A helical minibinder against bacterial Ap4A hydrolase

The starting design was a 72-residue minibinder that laid two helices against a largely loop-built surface of bacterial diadenosine tetraphosphate (Ap4A) hydrolase.

The binder began as: NHIIRRKLREAQEMAAALYAELSALAAEVLEYERTGSASKEEIEALKNQIWSLMYEQMLYFRDIKYYKDLLQ

The target sequence was: MNDRPLWAPWRIAYIRGPKAGECIFCTKPASADDRANYLLQRGDHCFVLLNAYPYAPGHLMVAPYRHIGDFERLHDDEALELVQLTQRAIRALKVAFRPDGFNVGLNLGKVAGAGFGDHLHLHVVPRWEGDNNFMPVIADTRVINQSLEAAYAELAAAWPREEAGSGAQRETSRAESAPASD

This is the structural model for those sequences.
Amino acid sequence: MNDRPLWAPWRIAYIRGPKAGECIFCTKPASADDRANYLLQRGDHCFVLLNAYPYAPGHLMVAPYRHIGDFERLHDDEALELVQLTQRAIRALKVAFRPDGFNVGLNLGKVAGAGFGDHLHLHVVPRWEGDNNFMPVIADTRVINQSLEAAYAELAAAWPREEAGSGAQRETSRAESAPASD
Amino acid sequence: NHIIRRKLREAQEMAAALYAELSALAAEVLEYERTGSASKEEIEALKNQIWSLMYEQMLYFRDIKYYKDLLQ
């Protein structure tokens, strides 16, 4: 209570920075098993995953594939897609969990609480009225129970269908009338 | 609407009961960490229990939001 942080639940306690080959943001998208790695979406430049060290149920992260820690050095297409995937993550969270609000942001550098400061990632943390901030108590805790699997399943089921990558091809090579709304 | 209002009240009561349980567990973890009176494994188990209850409480918050929207 005496050292209670500002209402900025995306601030993560210090974690040792891994070597590049040990960086979860490099290694998880390189693996083919999206379900085992909690990947919810792969973009062209960025991807979305469920945080196994969450501050709240449904805590998501959006990160570029490139191993880079400096937000100001993102390429324009990376920066644009980072925001676009964040928007999709917010839509999926609204469908799955009906939050009342969100904390969205980055921790840049270890003094700001970045756990993996060498590979930037944008936090999306859903919030509910009355959710009572227990994050300081559970910070830096790996969740290893069925509730994390349940959260992933709900988000995967609620995730907006991706139609952009093959929309034109899909219209010419498949039954035409199927809308993108499923 | 009588059924929806009853379900809303029940969800609110469950979320409040979970808050009380969460508060007690959080206080226990903070005391153990302050005093060093529990093993790391015991503290991690309590933190995972807190997480599971937070997830359960969130499902009631989701229901509360849903029922409030239906009553508008």

The binder's first helix ran along the target's F134 and V137. Its second helix did most of the touching: N48 hydrogen bonded to the target's backbone, I50, W51, M54, Y55 and M58 covered a mostly nonpolar stretch, and R62 formed a salt bridge with the target's E154. All structures here, like every gain, loss or lack of change, were computed rather than measured.

The first design carried W51Y, in the binder's second helix, and predicted binding was improved. Tryptophan had rested against the target's P54, V143 and S147. Tyrosine kept those partners and added P57, I138 and L148, which suggests that the smaller ring settled more fully among them. Elsewhere, the binder's K47 gained a hydrogen bond to the backbone of target V137, and its K65 a salt bridge with target D100. This design became the incumbent, the best so far and the basis for further replacements.

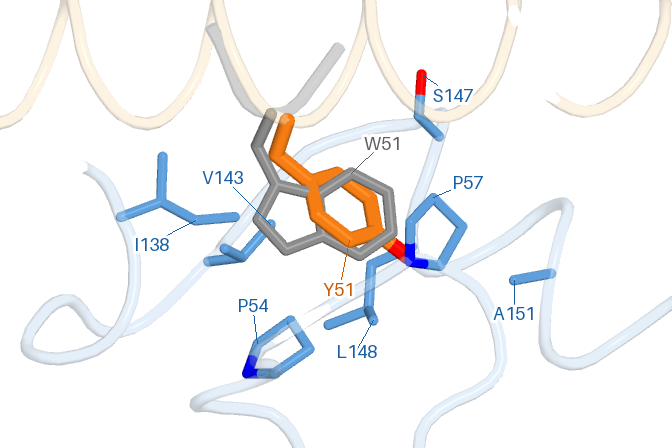
W51Y amid target P54, P57, I138, V143, S147 and L148, with the old side chain gray, the new one orange and target residues blue. In every panel, a dashed line is a polar contact in that particular model; some don't hold up in repeat predictions, and the text doesn't count them.

Y55A, one turn along the same helix, was predicted to destabilize the complex severely. The binder's tyrosine had spanned the target's P57, F97, S147, A150 and A151, whereas alanine only grazed P54 and the target's own Y55. The binder shifted position, its M54 losing target I138 and its M58 losing target F97. A methyl group probably could not fill the space that held the helix in register. The tyrosine stayed.

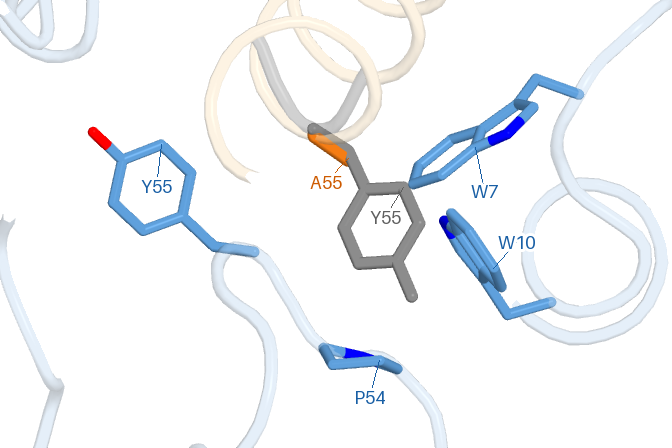
Y55A near target W7, W10, P54 and Y55, with the old binder laid onto the new pose.

Farther along the second helix, F61N was predicted to be beneficial. Phenylalanine had leaned against the target's W128, which asparagine hardly reached. The binder's A26 also lost touch with target F134, and its M58 with target P57. These contacts do not explain the gain, although a polar group may suit the edge of an interface better than a large hydrophobic ring. The incumbent was now W51Y/F61N.

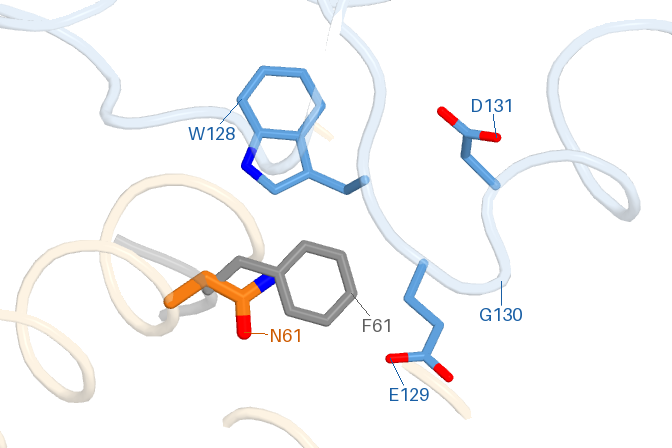
F61N beside target W128, E129, G130 and D131.

The next design placed L30E in the first helix and left predicted binding unchanged. Glutamate met the target's V137 as leucine had, presumably through the nonpolar part of its side chain. Contacts appeared elsewhere, including a salt bridge from binder K7 to target D182, but they brought no net advantage, and the replacement was not kept.

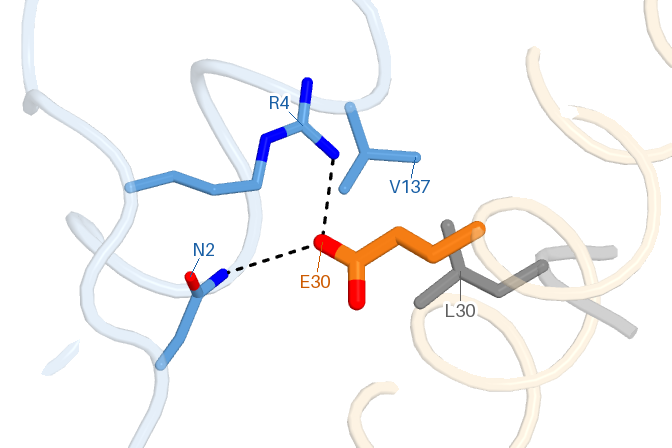
L30E with target N2, R4 and V137.

At the same position, L30V was predicted to be neutral. The shorter valine only brushed the target's V137, where leucine had made full contact. Since that loosening had no evident cost, this contact seemed to contribute little. The incumbent retained its leucine.

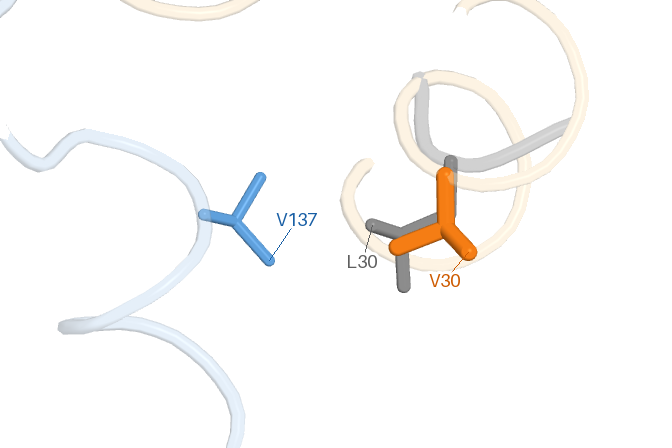
L30V next to target V137.

With I50Y, in the second helix, predicted binding was sharply reduced. Isoleucine had sat against the target's I138, and tyrosine touched V137 as well. However, the binder's Y19 lost its hydrogen bond to target N133, its M54 parted from target F134, and its N48 from target V143. The larger ring may have wedged the surfaces apart, gaining a neighbor at the expense of the wider fit. It was discarded.

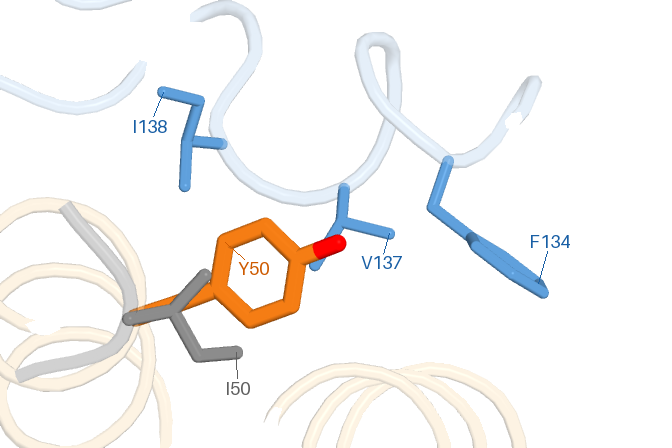
I50Y alongside target F134, V137 and I138.

Y51L returned to the first position changed and was predicted to be strongly deleterious. Leucine held on to the target's P54, I138 and V143 but gave up tyrosine's contacts with P57, S147 and L148. Nearby, the binder's N48 lost hydrogen bonds to target R142 and N145. Hydrophobic character alone was apparently insufficient, and the site seemed to need the reach and flat face of a ring. The incumbent stood.

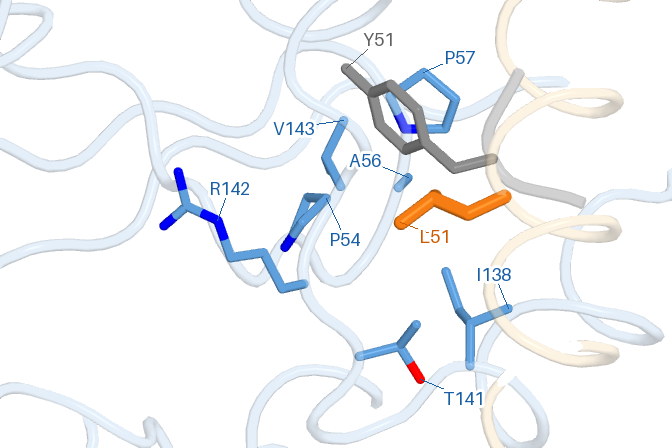
Y51L among target P54, A56, P57, I138 and V143.

The replacement N48I, early in the second helix, made no appreciable difference to predicted binding. Asparagine had hydrogen bonded to the backbone of the target's R142 and I144, and through its own backbone to N145. Isoleucine kept only the contact with V143. Polar groups must shed water to bond with each other, so those bonds may have been worth little overall, or nonpolar contact may have compensated. Asparagine remained.

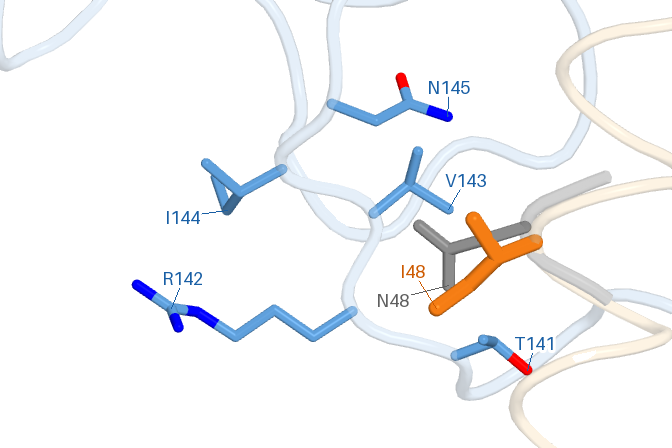
N48I against the target loop from T141 to N145.

Back in the first helix, S23N had a neutral predicted effect. Serine had scarcely reached the target's F134, while asparagine lay against that ring and hydrogen bonded to N133. The cost of desolvating and ordering the amide perhaps canceled what the new contacts offered. The replacement was not carried forward.

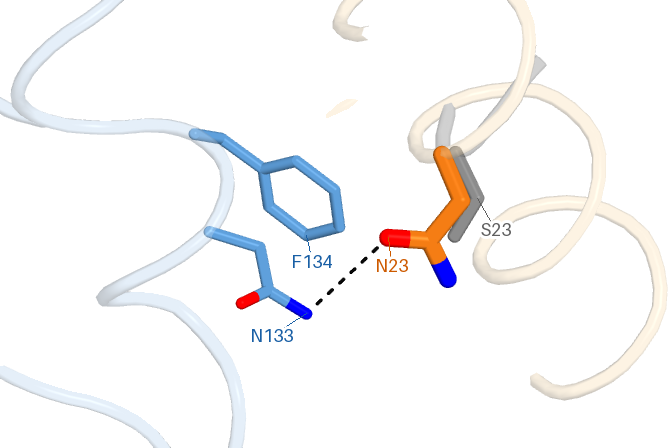
S23N with target N133 and F134.

Y55F removed the hydroxyl from a tyrosine in the binder's second helix, and predicted binding stayed about the same. Phenylalanine preserved the contacts with the target's P57, F97, A150 and A151, exchanging S147 for E154, while neighboring binder residues both gained and lost contacts. Set beside the alanine result, this implied that the ring mattered and the hydroxyl was dispensable. The incumbent kept tyrosine.

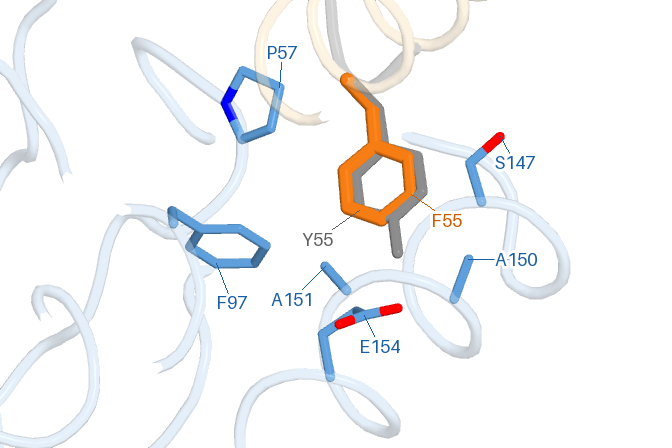
Y55F surrounded by target P57, F97, S147, A150, A151 and E154.

The design bearing N48Y was predicted to destabilize the complex greatly. Tyrosine lost asparagine's hydrogen bonds to the target's R142, I144 and N145, along with the V143 contact, and touched only T141. Isoleucine had lost the same bonds without penalty, so their absence alone was an unlikely cause. More plausibly, the ring was too bulky to lie beside V143 as the smaller residues did. This design was set aside.

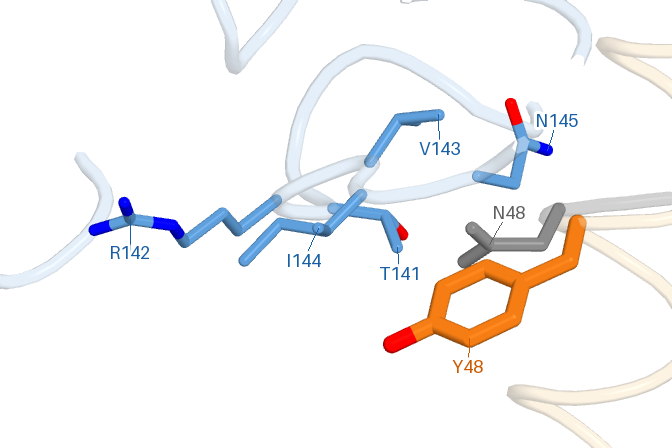
N48Y by target T141, R142, V143, I144 and N145.

Predicted binding was reduced by Y51M, in the second helix. Methionine retained the target's P54, P57, I138 and V143 and added A56, but missed S147 and L148, and the binder's S52 lost its hydrogen bond to target S147. The penalty was milder than with leucine, possibly because the longer, flexible chain still reached P57. Neither matched tyrosine, which stayed in place.

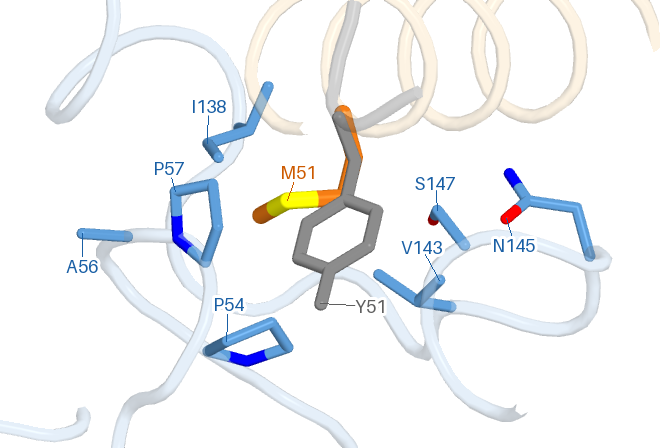
Y51M amid target P54, A56, P57, I138, V143 and S147.

Near the binder's C terminus, D69E was predicted neither to stabilize nor to destabilize the complex. Aspartate and glutamate each formed a salt bridge with the target's R98, whose flexible side chain could probably accommodate either length. The incumbent was unchanged.

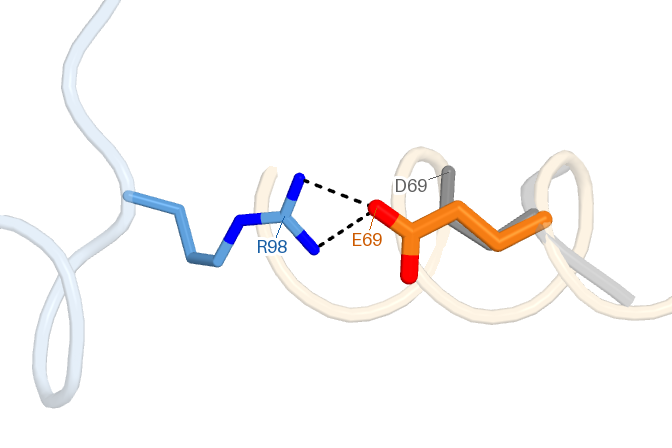
D69E and target R98, with the old binder laid onto the new pose.

Q57R, midway along the second helix, was predicted to stabilize the complex. Glutamine had made only glancing contact with the target's F134. Arginine instead hydrogen bonded to the backbone of target E129, and the binder's N61 came into fuller contact with target W128. A long side chain tipped with hydrogen bond donors is well suited to reaching a backbone carbonyl, and it may have secured this edge of the interface. The replacement joined the incumbent.

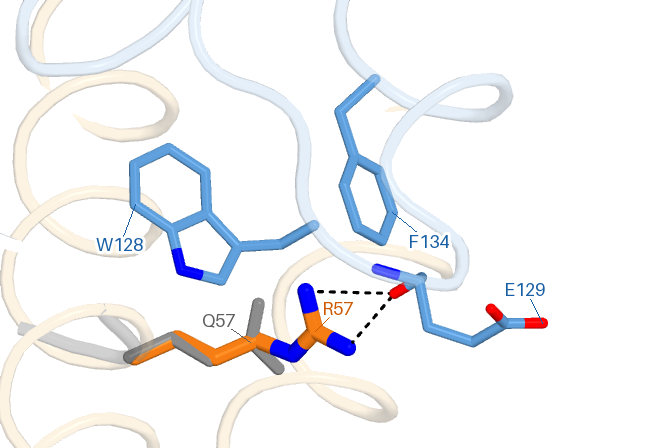
Q57R near target W128, E129 and F134.

L30E was then tried in the first helix of this new incumbent, and it was again predicted to be neutral. Leucine and glutamate both lay against the target's V137, reinforcing the impression of a tolerant position. Leucine was retained.

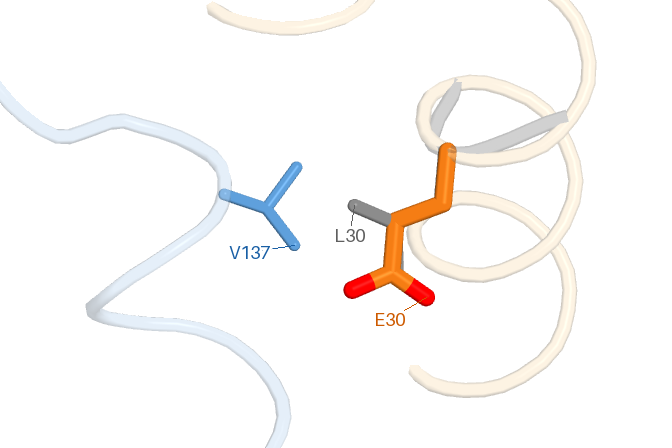
L30E beside target V137.

The best design overall was therefore W51Y/Q57R/F61N, with a confidently modelled interface and predicted binding greatly improved over the start.

Its sequence was: NHIIRRKLREAQEMAAALYAELSALAAEVLEYERTGSASKEEIEALKNQIYSLMYERMLYNRDIKYYKDLLQ

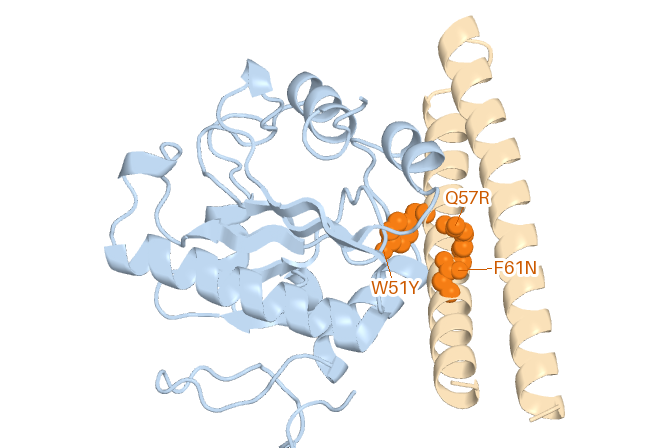
The whole final complex, with the target pale blue, the binder pale orange and the side chains of W51Y/Q57R/F61N as orange spheres.

Taken together, the predictions favored a binder anchored by aromatic rings at positions 51 and 55. At 51, facing the target's P54, P57, V143 and L148, tyrosine did better than tryptophan, methionine or leucine. At 55, over the target's F97, A150 and A151, tyrosine or phenylalanine served, and alanine was very costly. Beside these anchors, the target loop from V137 to N145 appeared to want compact partners: asparagine or isoleucine at binder position 48 and isoleucine at 50, with tyrosine to be avoided at both.

Toward the target's W128 and E129, the predictions preferred polar binder residues, namely arginine at 57 to reach the backbone and asparagine over phenylalanine at 61. Binder positions 23, 30 and 69 were indifferent to the replacements tried. What the predictions favored for this target was a well-filled aromatic center, no excess bulk beside it, and a polar edge.